Scientist: The surface covered here is an acidic helix and a neighboring loop on a Micromonosporaceae helix-turn-helix domain-containing protein.

The target is: MASPEQRGHDFAQLLRAGRKAKGWTQEDVIEEAGLSRSTYLRWEAGRVERPDPEQVRAVCRVLTIDPREAAVALGYLTREEIGLGPEPPRMFDATVEEVVQILQDPAVSEIEKREWVQYLKFRTGRPTESGRRRRAG

The starting nanobody is: DVQLVESGGGVVQPGGSLRLSCVASGYTSDIHLMGWYRQAPGKEREKVAHIFRNGDINYADSAKGRFTISRDESKNTVYLQMNSLRPEDTAAYYCRARDQKTGVSYWGQGTLVTVSS

In silico complex, binder last:
Amino acid sequence: MASPEQRGHDFAQLLRAGRKAKGWTQEDVIEEAGLSRSTYLRWEAGRVERPDPEQVRAVCRVLTIDPREAAVALGYLTREEIGLGPEPPRMFDATVEEVVQILQDPAVSEIEKREWVQYLKFRTGRPTESGRRRRAG
Amino acid sequence: DVQLVESGGGVVQPGGSLRLSCVASGYTSDIHLMGWYRQAPGKEREKVAHIFRNGDINYADSAKGRFTISRDESKNTVYLQMNSLRPEDTAAYYCRARDQKTGVSYWGQGTLVTVSS
């Protein structure tokens, strides 16, 4: 169980990683999320005490952070309780983070998501699903 | 040292469409954010849409689903396609650009959009 200090640091790390992956400044996040400067700067410094849920949702939306990851980082839920796997590697490349967020969007059909992945494999010279499946013995 | 010139405003009936353009000139290499704002008579200026150099786009709630911001990098031009216009969209529309290094914002002079029957 994470201590209050560890929960603040986990959330701060999530915020910094999301911001840096987008190439944004702290001012960009403040402006886009509609947070006060003092609130956001405290959050990035790891000083998060009972944050306003609407403000947490706003910052997650603008930084393309899964709000379930934020809930885990803030200590409201465990990864096991919500079915999240191991934390994915943080990529500072904003394009990669954007693709991940699109593929995780439940409003996009699974058929459409698979089509996008197959197109990317084709464009990059990677094997498609039809030639790579292995059956469990 | 960035100049912004908006165009495309006019008078249109409810349900109509307009496309605004904003041409940026001068020292634009450090501009990482461009966007559109609007100010109706007697109201505060409000964000309509932002577009970042990395391709991120954010819309105000009032613009979602009706307005589309886009960029032509070869022409240093940002567009706002406004569809399904309503009388409450009547405003002066301003282009904004922000320099990432200095934090300074530059503004155009505005283009007037009037939506009335």

Colleague: All structures and binding effects here are computed and await experimental confirmation. Each step edits the template, the best binder so far, numbered sequentially rather than by antibody convention.

Scientist: First comes F52L+R98K. F52 in CDR2 rests against target W24, D28 and E32; R98 in CDR3 salt-bridges target D28 and E31. What happens?

Colleague: The pair is predicted to be strongly deleterious. No reliable binding arrangement emerges, and neither edit can be blamed individually.

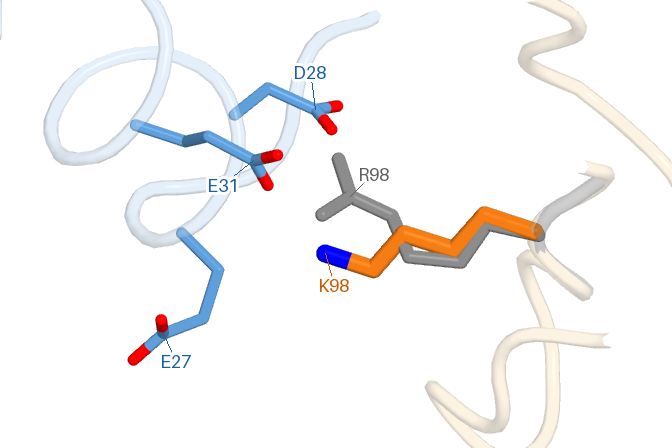
R98K overlaid on the template, old side chain gray and new orange, with target E27, D28 and E31 blue. Dashes in these pictures mark polar contacts in a single prediction; the description keeps to bonds found in a majority of the models.

Scientist: And H50N+N58Y? Both CDR2 residues hydrogen-bond to target E32, and H50 also leans on E31 and E32.

Colleague: That is predicted to be deleterious. Placement becomes uncertain, perhaps because those bonds are disturbed.

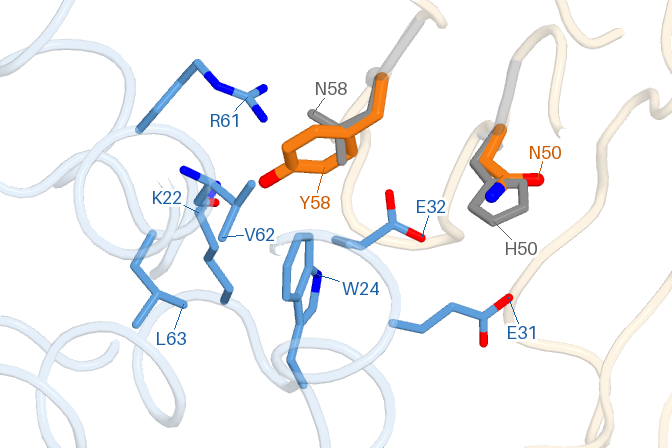
H50N+N58Y overlaid near target W24, E31 and E32.

Scientist: What about R98Y+Q100S, replacing the bridging arginine and a CDR3 glutamine lying against target T25?

Colleague: A strongly deleterious effect is predicted, without a dependable complex. Losing positive charge beside acids may contribute.

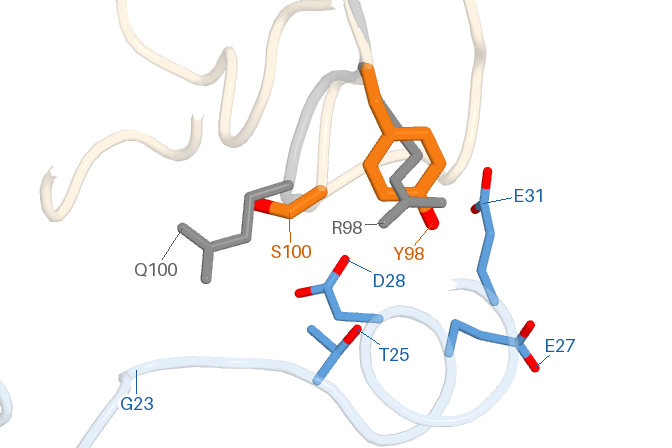
R98Y+Q100S overlaid near target T25, D28 and E31.

Scientist: H32 in CDR1 touches and hydrogen-bonds to target D28. How does H32K fare?

Colleague: It is predicted to be strongly deleterious, leaving the docking unresolved. Despite its complementary charge, lysine probably cannot reproduce the ring's fit.

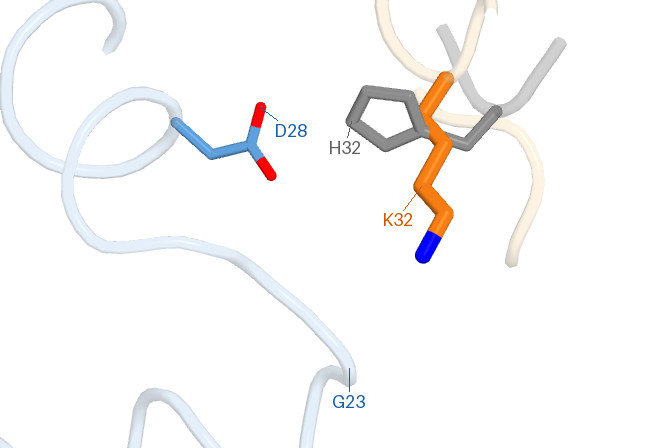
H32K beside target G23 and D28.

Scientist: And H50T, at the histidine against target E31 and E32?

Colleague: The prediction is deleterious, with no settled arrangement. Threonine may be too short to reach E32.

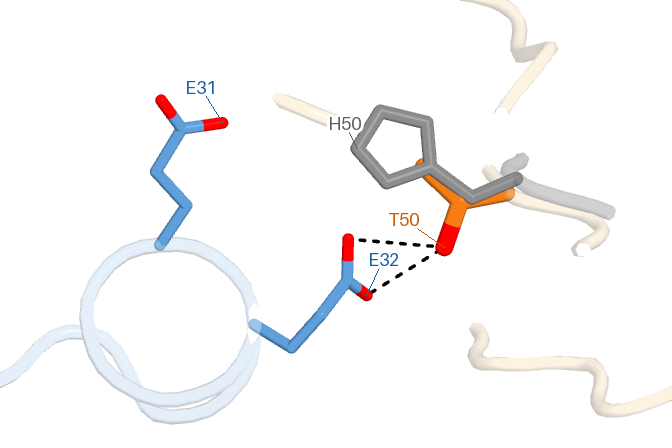
H50T beside target E31 and E32.

Scientist: What does R98K do alone, where arginine bridges target D28 and E31?

Colleague: It is predicted to be beneficial and enters the template. Lysine keeps both bridges, while binder D56 loses its hydrogen bond to target W24, so contacts don't explain the gain. This points toward F52L as the first step's problem.

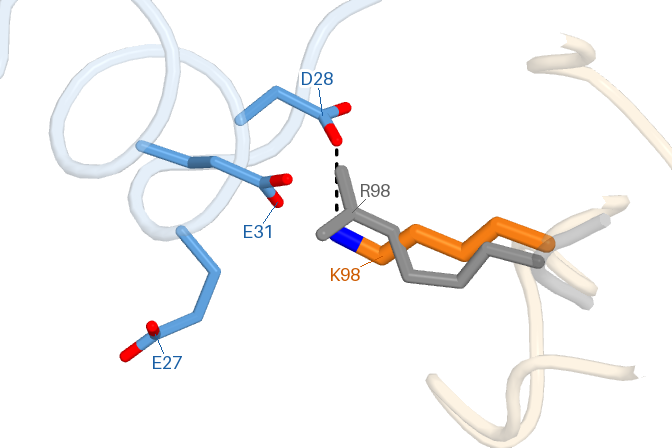
R98K beside target E27, D28 and E31.

Scientist: How about N54I+D56A+K98A? In CDR2, N54 hydrogen-bonds to target K22's backbone, while D56 salt-bridges K22 and touches W24. K98 bridges target D28 and E31.

Colleague: Together they are predicted to be strongly deleterious. No trustworthy complex appears, plausibly because these nonpolar replacements cannot form such bonds.

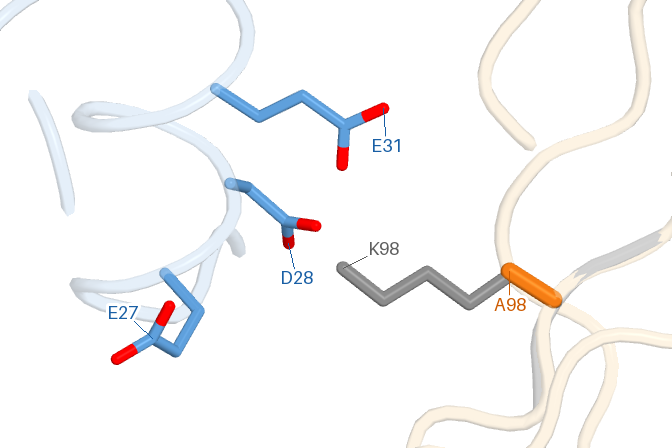
K98A overlaid near target E27, D28 and E31.

Scientist: And F52Y+D56R+K98E, changing the ring against target W24 and the charges paired with target K22, D28 and E31?

Colleague: The predicted effect is strongly deleterious, with placement unclear. Both charge reversals could create repulsion; tyrosine's own effect is unknown.

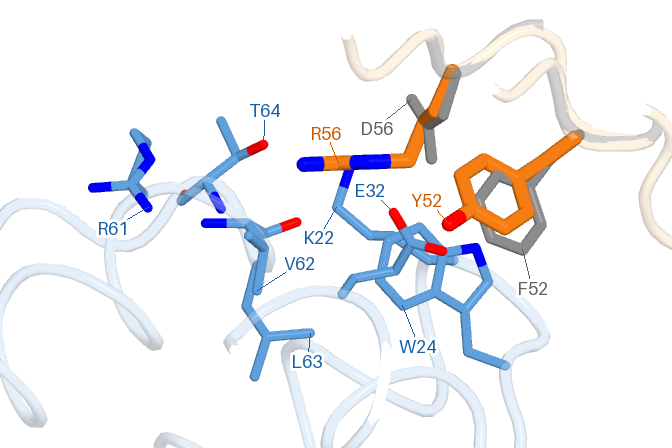
F52Y+D56R overlaid near target K22, W24 and E32.

Scientist: N58S shortens a hydrogen-bond partner of target E32. What follows?

Colleague: It is predicted to be neutral, so the template stays. Serine makes the same bond, suggesting a hydroxyl suffices.

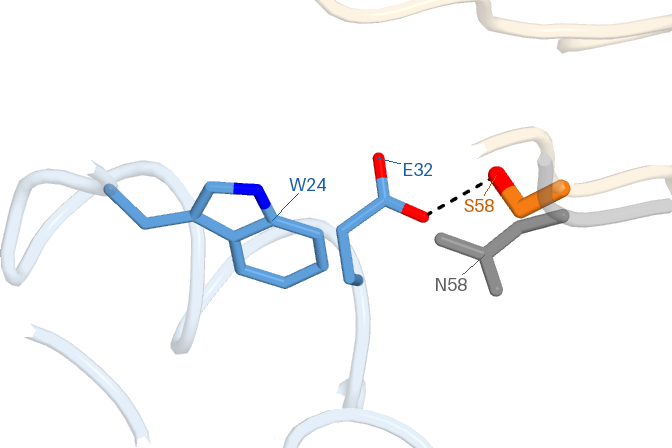
N58S beside target W24 and E32.

Scientist: And S105N, at a CDR3 position without steady target contact?

Colleague: Neutral is the prediction, and it isn't kept. Asparagine makes no lasting contact either. Binder K98 loses its bridge to target E31, apparently at little cost.

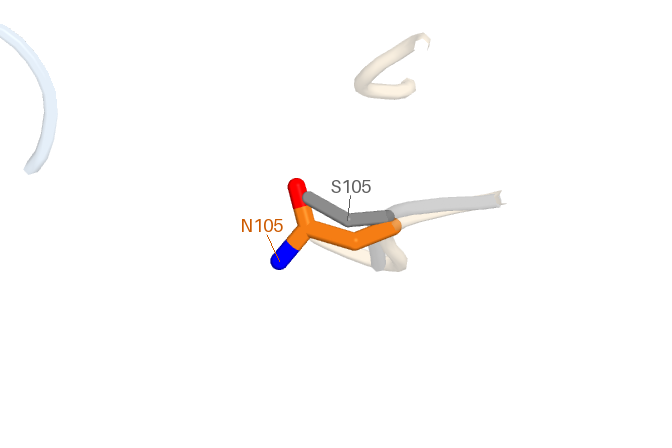
S105N, old binder overlaid on the new pose, with no target residue close enough to draw.

Scientist: What of H50E+F52K+K98W? H50 bonds to target E32, F52 covers target W24, D28 and E32, and K98 bridges target D28 and E31.

Colleague: This step is predicted to be strongly deleterious and yields no convincing complex. Repulsion between acids, lost packing and lost bridges could all contribute.

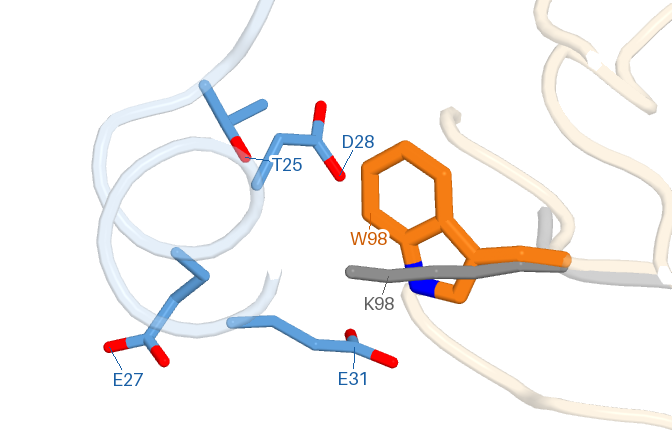
K98W overlaid near target T25, D28 and E31.

Scientist: F52T+D56L replaces both residues lying against target W24, including target K22's charged partner. The result?

Colleague: Strongly deleterious, by prediction, with the binder's position undetermined. Threonine likely covers less surface, and leucine cannot form the salt bridge.

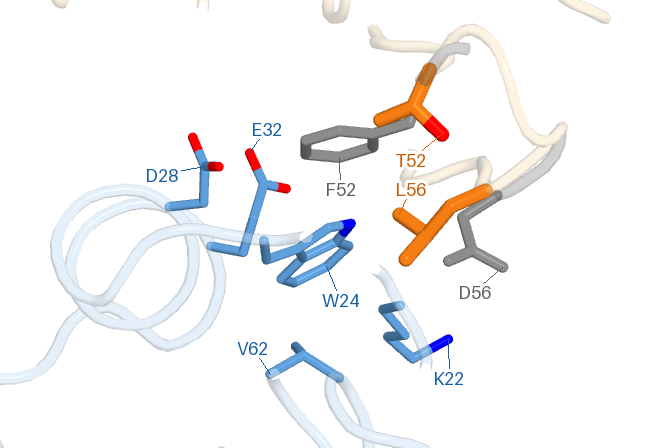
F52T+D56L overlaid near target K22, W24, D28 and E32.

Scientist: And F52I+N54T+D56E, altering those same contacts plus the bond to target K22's backbone?

Colleague: These are predicted to be strongly deleterious, without reliable docking. Retaining negative charge at binder position 56 seems insufficient in this combination.

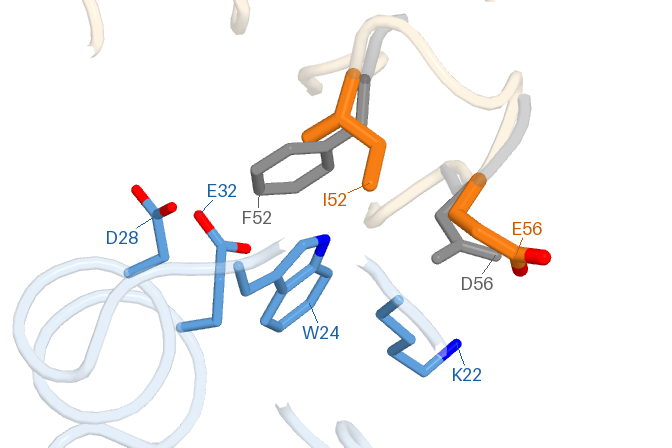
F52I+D56E overlaid near target K22, W24, D28 and E32.

Scientist: What about N54Y+Q100K? In this template, N54 and Q100 hydrogen-bond to the target backbone at K22 and G23, respectively.

Colleague: The pair is predicted to be beneficial and carries forward. Y54 only grazes target K22 and G23; K100 keeps the backbone bond and rests against target T25. That packing, or added positive charge near an acidic surface, may help, though neither edit is isolated.

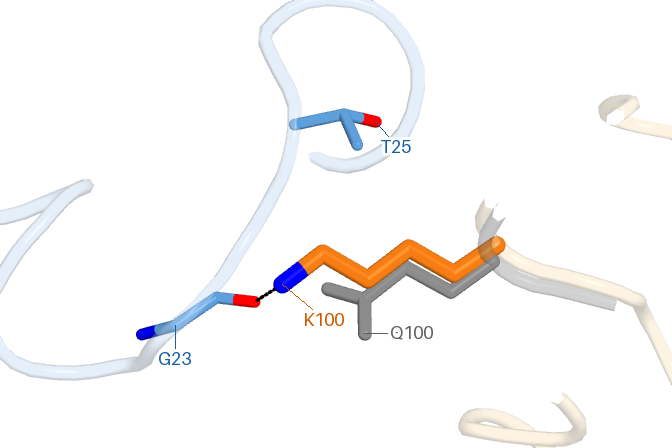
Q100K beside target G23 and T25.

Scientist: And Y54G+N58S+K101A? Y54 brushes target K22 and G23, N58 bonds to target E32, and K101 in CDR3 lacks steady contact.

Colleague: A beneficial effect is predicted, and all three join the template. S58 keeps the bond, while G54 and A101 make no persistent contact. The contacts leave this gain unexplained.

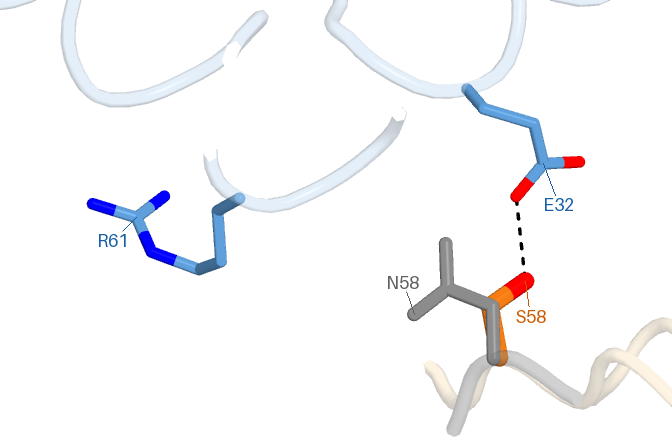
N58S beside target E32 and R61.

Scientist: How does D56Q+K100Q fare? D56 salt-bridges target K22 and lies against it and W24; K100 contacts target G23 and T25.

Colleague: It is predicted to be strongly deleterious. Q56 keeps the packing and hydrogen-bonds to target K22 and V62's backbone, but the salt bridge disappears. Q100 retains the bond to target G23 but loses T25. Hydrogen bonds may not compensate for losing one or both charges.

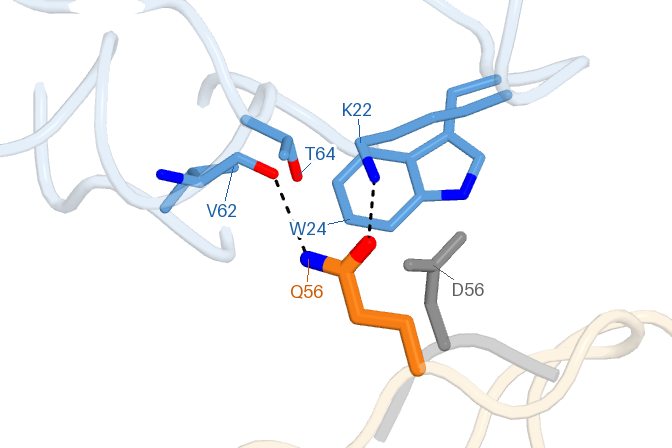
D56Q beside target K22, W24 and V62.

Scientist: R96 in CDR3 salt-bridges target E31. What about R96K?

Colleague: The swap is predicted to be deleterious. The bridge survives, so the cause is unclear; arginine's longer reach and broader tip may fit better.

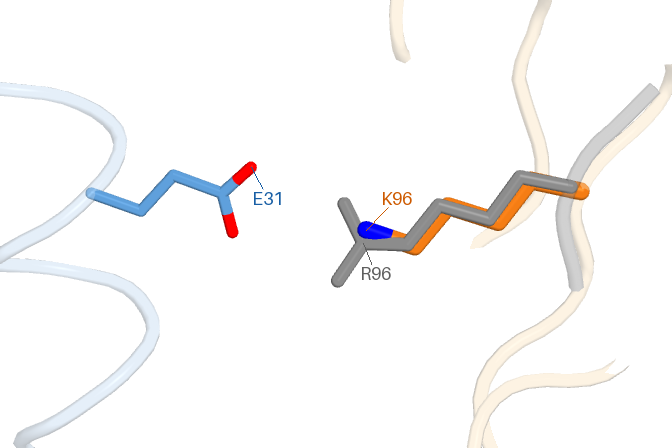
R96K beside target E31.

Scientist: And F52I alone, at the ring against target W24, D28 and E32?

Colleague: A strongly deleterious result is predicted, with no credible placement. Hydrophobicity alone seems insufficient: branched isoleucine lacks phenylalanine's flat face.

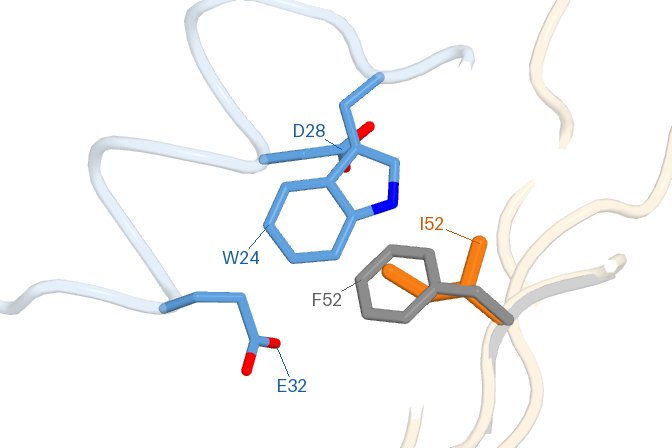
F52I overlaid near target W24, D28 and E32.

Scientist: Which design comes out best?

Colleague: The one carrying N54G+N58S+R98K+Q100K+K101A. It is predicted to be far better than the start, with moderate confidence in its interface.

Its sequence is: DVQLVESGGGVVQPGGSLRLSCVASGYTSDIHLMGWYRQAPGKEREKVAHIFRGGDISYADSAKGRFTISRDESKNTVYLQMNSLRPEDTAAYYCRAKDKATGVSYWGQGTLVTVSS

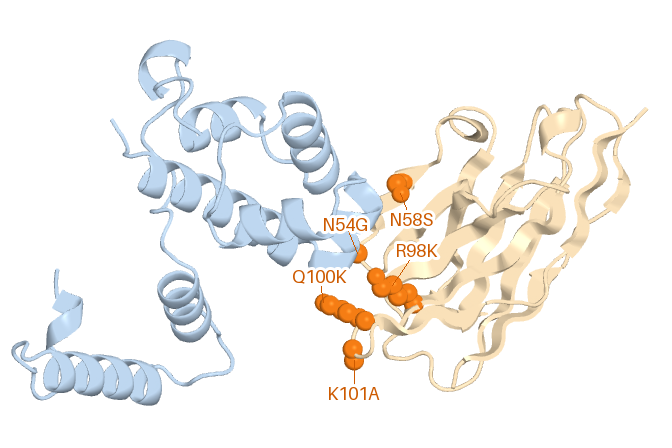
The final complex, target pale blue and binder pale orange, with side chains differing from the start as orange spheres.

Scientist: What does this target want from a binder?

Colleague: The predictions favor aromatic packing surrounded by complementary charges. Binder F52 covers target W24, D28 and E32. Binder R96 and K98 pair with target E31 and D28, while binder D56 pairs with target K22. Shape appears to matter alongside charge, since arginine is preferred at 96 and lysine at 98.

Histidines are favored at binder positions 32 and 50, bonding to target D28 and E32, and serine or asparagine serves at 58. K100 meets the target loop at G23 and T25, though its support comes only from combined edits, as for G54 and A101. Framework Y37 and K47 engage target E31 and E32 but remain untested.

The predictions argue against replacing F52 with a branched side chain, lysine at 32, a short side chain at 50, and combinations that remove or reverse the charges at 56 and 98.